The binder covers a largely helical surface of an HTH marR-type domain-containing protein from unclassified Spirochaetota, where aromatic and aliphatic side chains lie among charged ones. Every structure and outcome here is computed, and no binding has been measured.

Target: MNTEDDKDETRLIAERLFEAFRAVGPFKRRPGLGHAARPGEFQLIHRLAHESPETGLRVGDLAAWLAVKPPTVSQFVDALESRGLVERFADPDDRRAIRVRLSKSGREIADSFHARAIEETEALVSHLGIADGEKLAELLTKAAEFLSAHHGDRCCGHPGDQPTEVCPHANLHNDNEGER

Starting binder, the first parent sequence: SPRAKRALKAILRAIHRFLFRAPLKALREWLERKGISGDDAREMIENLKEYWRSHYEAMMAEVDAL

Predicted starting complex, target first:
């Protein structure tokens, strides 16, 4: 096995590992942090890049996905539009509706986020070694599958034993995590 | 189990912190290519940091709900 074969294998493992990590990470998140931070700007970029790059998404669909009210989505879109990352246009099927899509610059940054994520994950896999990198990807995939199976029963905003309580963003402080 | 949750959170925290390099590098390169500097660049980097932090908080909350 030569260096070129090892690099190809490391990249394939990195792609699997990054996908597994994303699958464990943000599930159906409630970005109720919009007023304290500007959540959703980069999440919106990723969503628009993935889910309908040509046709965009309606503002109402973005609001539902972010679990926020439409004026909050308009604020995010205003910020992104002022930076040249998105563009608004009339829905071709309903001219009363507004759709949002990535501009050329918005697509460039979304593509760059993905490319850099793979590069950094390759560095991690190179450090761990191929065997351990594969095992980590497998374990995270299993964890993501478990969390996804529990999503409809227990996650905030889904039917289950938690009626209307929003799943609290955990009291996540560096200090609090260190207390374990 | 509580121990299993604690271990999973520690692993996810480490990976999440490490992977912040990717969007940060991508944003800095985009800013340079567009000639954006000063307060505008700092604001976008701060928005990215808050976005990344909110992802961390949501991920930890999902694990805690198990």
């Amino acid at each position: 096995m030569n260096t070129e074969d090892d690099k190809d294998e490391t990249r394939l493992i990195a792609e699997r590992l990054f996908e597994a990590f994303r699958a464990v990470g943000p599930f159906k998140r409630r970005p109720g942090l919009g007023h304290a931070a500007r959540p959703g700007e980069f999440q919106l970029i990723h969503r628009l890049a993935h889910e309908s790059p040509e046709t965009g998404l309606r503002v109402g669909d973005l609001a539902a996905w972010l679990a926020v009210k439409p004026p909050t989505v308009s604020q995010f879109v205003d910020a992104l539009e002022s930076r040249g990352l998105v563009e608004r246009f009339a829905d071709p099927d309903d001219r009363r509706a507004i759709r949002v899509r990535l501009s050329k610059s918005g697509r460039e940054i979304a593509d760059s986020f993905h490319a850099r994520a793979i590069e950094e994950t390759e560095a991690l896999v190179s450090h761990l070694g191929i065997a351990d990198g594969e095992k980590l990807a497998e374990l995270l995939t299993k964890a993501a599958e478990f969390l996804s199976a529990h999503h409809g029963d227990r996650c905030c905003g889904h039917p289950g034993d938690q009626p209307t309580e929003v799943c609290p963003h955990a009291n996540l402080h560096n200090d609090n995590e260190g207390e374990r | 189990s509580p121990r299993a949750k604690r271990a999973l959170k520690a692993i996810l925290r480490a990976i999440h912190r490490f992977l912040f390099r990717a969007p940060l590098k991508a944003l800095r390169e985009w800013l340079e290519r567009k000639g954006i500097s000063g307060d505008d660049a700092r604001e976008m980097i701060e928005n990215l940091k808050e976005y990344w932090r909110s992802h961390y908080e949501a991920m930890m909350a999902e694990v805690d709900a198990l």

The binder has two helices, and all mutations are made in the binder.

## Variant 1: A58Q

Ala58, on the second helix, makes no lasting contact with the target. Glutamine here is predicted to weaken binding. The variant has no reliably modelled pose, so the cause is unclear.

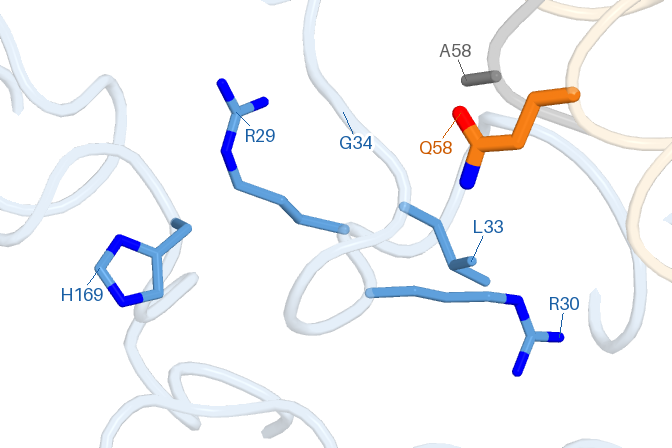
A58Q near target Arg29, Leu33 and Gly34, with the old side chain gray, the new one orange and target residues blue. These views use one predicted model apiece and draw its polar contacts as dashes; a bond that most other predictions lack is treated as absent in the text.

## Variant 2: R53E+L66G

Arg53, on the second helix, has no regular target partner, while the terminal Leu66 rests against target Phe146, Leu147 and His150. Together the mutations are predicted to weaken binding greatly, and the pose becomes uncertain. Losing the leucine side chain may cost packing, but the charge reversal at 53 could also contribute.

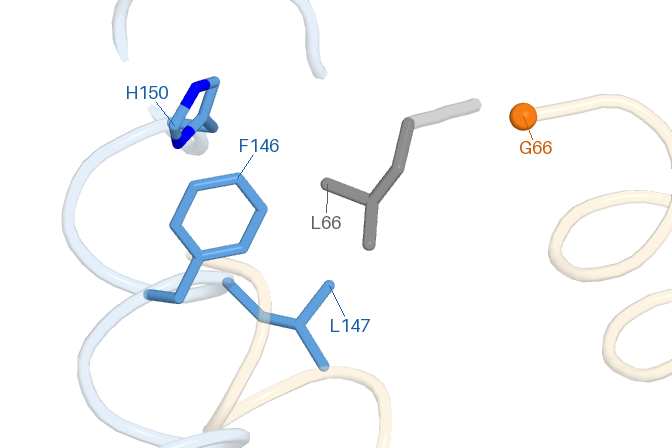
L66G, overlaid on the parent's pose, with target Phe146, Leu147 and His150.

## Variant 3: D64L

Asp64, near the end of the second helix, has no persistent target contact. Much weaker binding is predicted with leucine. No dependable pose emerges, and the contacts do not explain the loss.

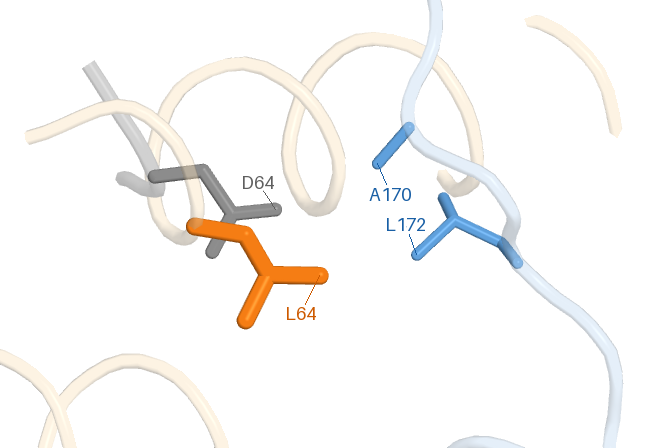
D64L, overlaid on the parent's pose, with target Ala170 and Leu172.

## Variant 4: Y56W

Tyr56, on the second helix, also lacks a stable target contact. Tryptophan is predicted to weaken binding sharply and leaves the pose unresolved. Its larger ring might disturb the binder's own packing, though this is conjecture.

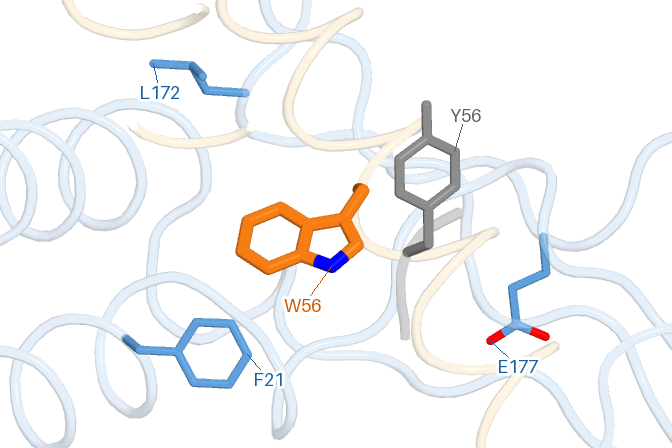
Y56W with target Phe21, Leu172 and Glu177.

## Variant 5: H55Q+A58E

On the second helix, His55 grazes target Pro26, and Ala58 has no steady partner. Predicted binding is about unchanged. Gln55 brushes target Pro26, Phe27 and Gln43, while Glu58 meets target Leu33. Position 58 can apparently hold a longer side chain, at least in this pairing. The parent sequence stays.

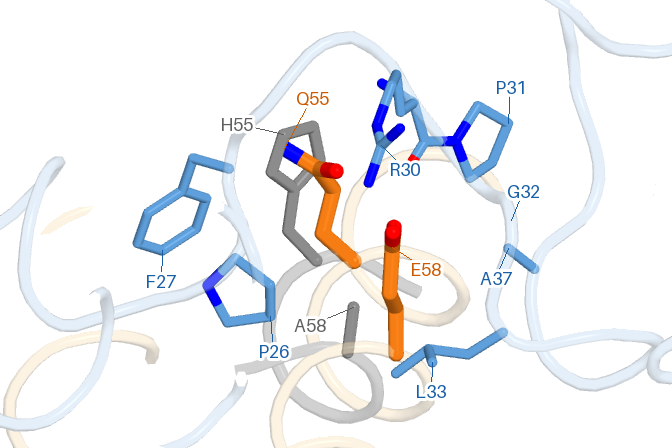
H55Q+A58E with target Pro26, Phe27 and Leu33.

## Variant 6: R13H

Arg13, on the first helix, does not consistently reach the target. Histidine makes little difference to predicted binding and is not kept. It finds no partner either, suggesting a position outside the working interface.

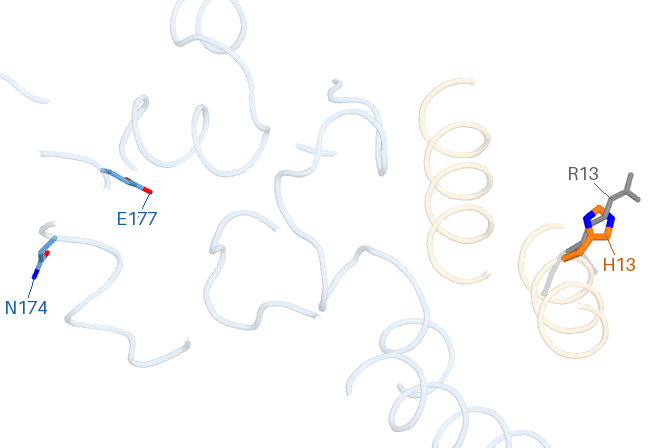
R13H with target Asn174 and Glu177.

## Variant 7: I15M

Ile15, on the first helix, lies against target Phe21. With methionine, predicted binding holds level. The longer, flexible side chain also reaches target Leu17 and Leu140, but these extra contacts bring no clear benefit, and the parent sequence keeps isoleucine.

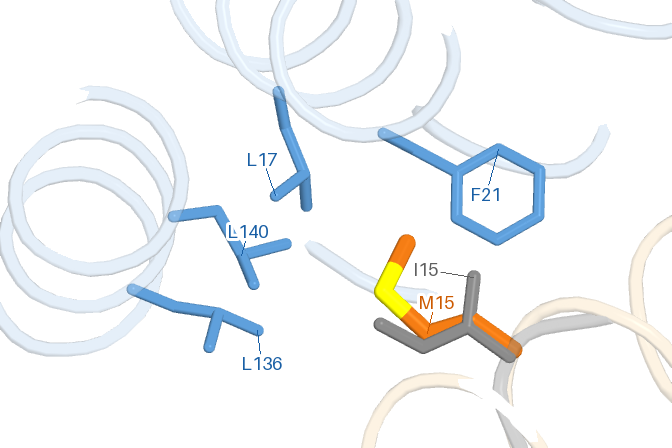
I15M with target Leu17, Phe21 and Leu140.

## Variant 8: E62D

Glu62, late in the second helix, leans on target Phe27. Shortening it to aspartate is predicted to strengthen binding. Asp62 forms a salt bridge with target Arg29, packs against target Gly34 and His35, and hydrogen-bonds to that histidine's side chain and backbone. Its own backbone bonds to target His151. Elsewhere, binder Glu50 pairs with target Arg38, and binder Tyr51 and His55 touch target Phe27.

The charge is the same, so the gain probably comes from geometry, with the shorter side chain placing its carboxylate among the target loop's hydrogen-bond donors. This variant becomes the parent sequence.

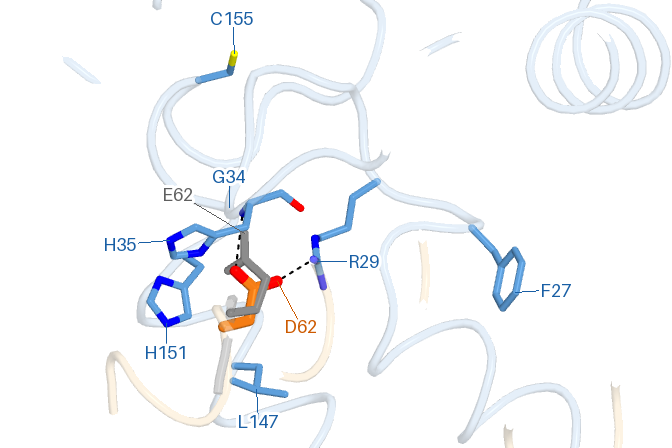
E62D with target Phe27, Arg29, Gly34, His35 and His151.

## Variant 9: P23E

Pro23, within the first helix, sits against target Phe113. Stronger binding is predicted with glutamate. Glu23 retains that contact and adds a hydrogen bond to target His46, although binder Arg21 loses its salt bridge to target Glu120. The new bond may account for the gain, as may removing proline, which cannot donate a helical backbone hydrogen bond. P23E joins the parent sequence.

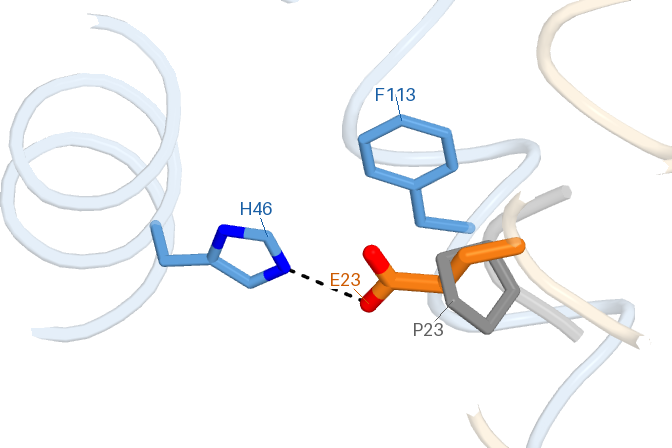
P23E with target His46 and Phe113.

## Variant 10: L19V

Leu19, on the first helix, nestles against target Phe18, Phe21 and Ala117. Valine leaves predicted binding much the same. It reaches the same partners, so a smaller hydrophobic side chain seems sufficient. Leucine is retained.

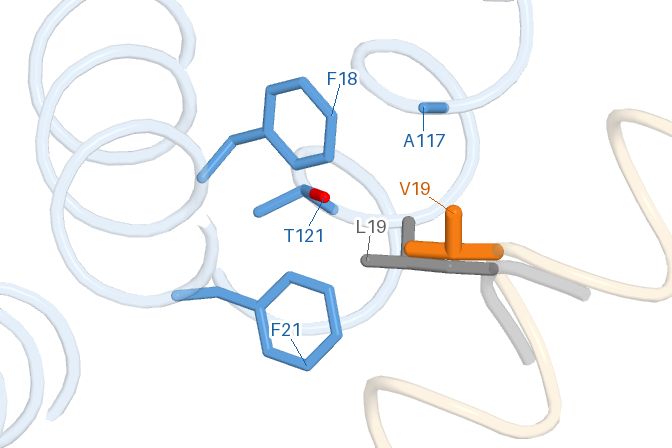
L19V with target Phe18, Phe21 and Ala117.

## Variant 11: I15M+L48N

Ile15 contacts target Phe21, while Leu48, on the second helix, touches target Phe42 and Phe113. This combination is predicted to strengthen binding. Met15 adds target Leu17, and the polar Asn48 keeps only target Phe42. I15M alone was neutral in an earlier parent sequence and L48N is untested alone, so neither can take the credit, and the contacts offer no clear explanation. Both are carried forward.

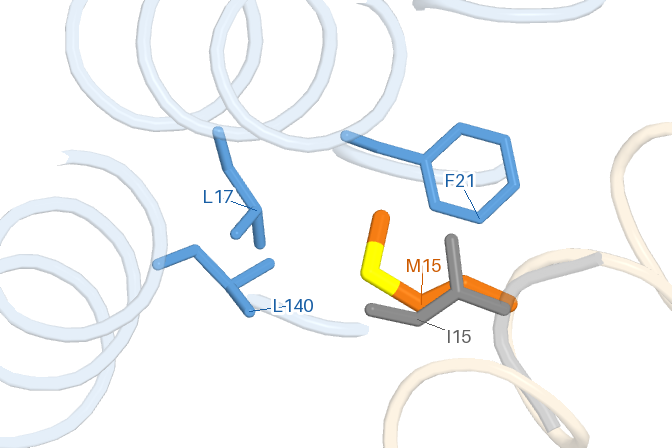
I15M with target Leu17, Phe21 and Leu140.

## Variant 12: I11V+L66E

Ile11, on the first helix, meets target Leu136, and Leu66 covers target Phe146, Leu147 and His150. The pair has no clear effect on predicted binding and is not adopted. Val11 only skims its partner, while Glu66 keeps all of leucine's. Glutamate's methylene groups may supply enough packing at the chain end.

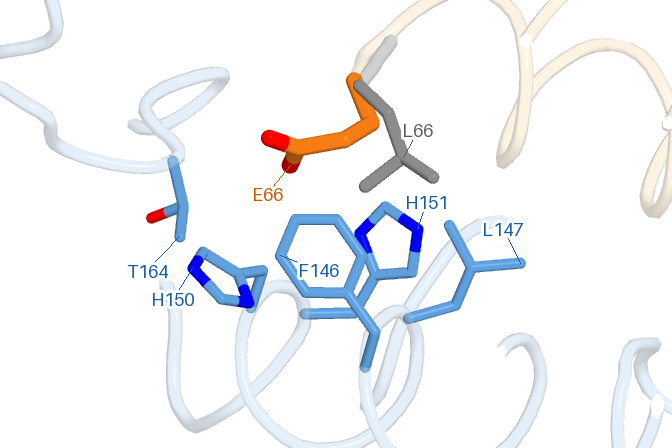
L66E with target Phe146, Leu147 and His150.

## Variant 13: H55R

His55 now rests on target Phe21 and Pro26. Arginine is predicted neither to strengthen nor to weaken binding appreciably. It keeps both contacts and hydrogen-bonds to the backbone of target Phe21. However, binder Glu50 loses its salt bridge, and binder Ala58 and Ala61 leave target His35, possibly cancelling any gain. Histidine stays.

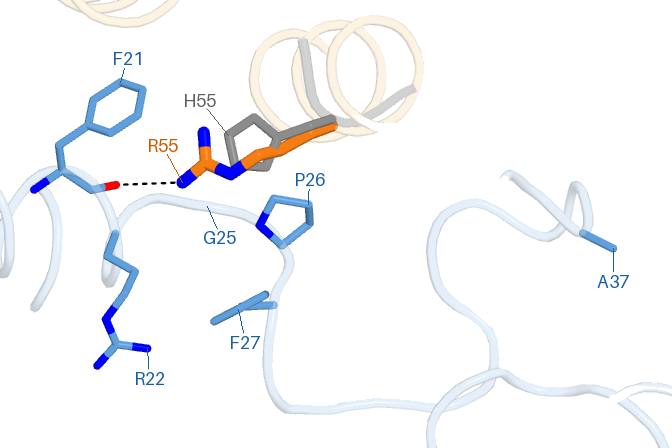
H55R with target Phe21 and Pro26.

## Variant 14: N47Y

Asn47, on the second helix, hydrogen-bonds to target Glu41 and touches target Phe42. Predicted binding barely moves with tyrosine. The ring lies against target Arg38, Glu41 and Phe42, apparently trading the hydrogen bond for packing of similar value. The parent sequence is unchanged.

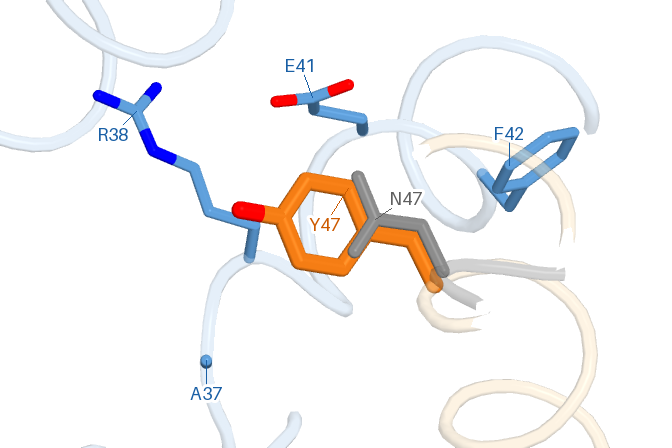
N47Y with target Arg38, Glu41 and Phe42.

## Variant 15: L66I

Leu66 still contacts target Phe146, Leu147 and His150. Isoleucine gives similar predicted binding and is not kept. It loses the histidine but holds both hydrophobic partners, suggesting that exact shape matters little here.

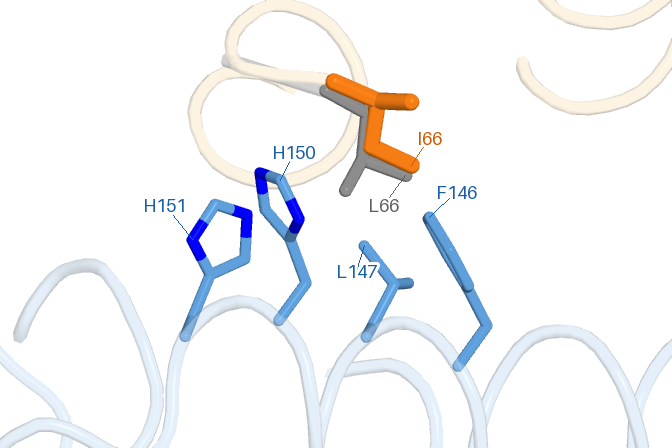
L66I with target Phe146, Leu147 and His150.

## Variant 16: L12A

Leu12, on the first helix, fits against target Phe21 and Val24. Trimming it to alanine is predicted to weaken binding. Ala12 holds neither contact, and binder Leu8, Ile11 and Met15 lose target Ala143, Leu136 and Leu17, respectively. Leucine probably helps seat this whole stretch of helix, and it remains in the parent sequence.

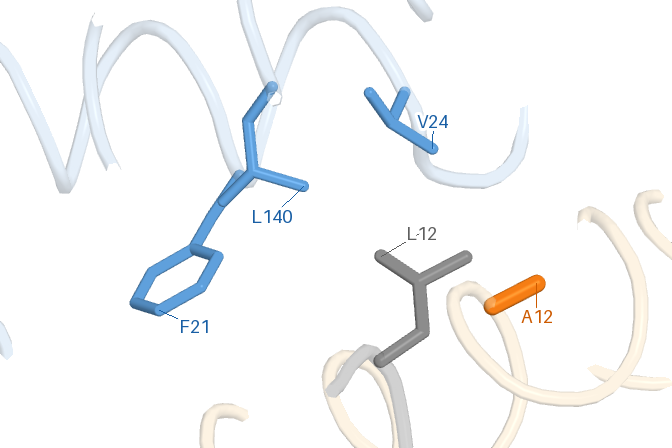
L12A with target Phe21, Val24 and Leu140.

## What this target wants

The best design is variant 11, which carries I15M+P23E+L48N+E62D and is predicted to bind far more strongly than the start, with a confidently modelled interface.

Final binder: SPRAKRALKAILRAMHRFLFRAELKALREWLERKGISGDDAREMIENNKEYWRSHYEAMMADVDAL

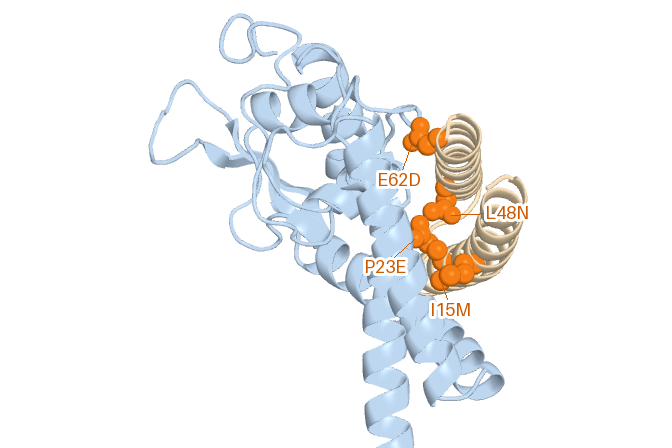
The final complex, with the target pale blue, the binder pale orange and mutated side chains as orange spheres.

The predictions favor hydrophobic side chains around target Phe21: leucine at binder position 12, methionine or isoleucine at 15, and leucine or valine at 19. Binder Phe18, Leu27, Trp30, Tyr51 and Met59 add further packing, though none was varied.

They also favor well-placed acidic groups, with aspartate at binder position 62 facing target Arg29 and His35, and glutamate at 23 facing target His46. Asn48 is supported only alongside Met15. Binder positions 13, 47, 55 and 66 tolerate some substitution, and extra contacts alone do not ensure stronger predicted binding.

In the binder, the predictions argue against alanine at 12, tryptophan at 56, leucine at 64, glutamine at 58 and the pairing R53E+L66G. Several of these replace residues with no steady target contact, so such positions should not be assumed free to change.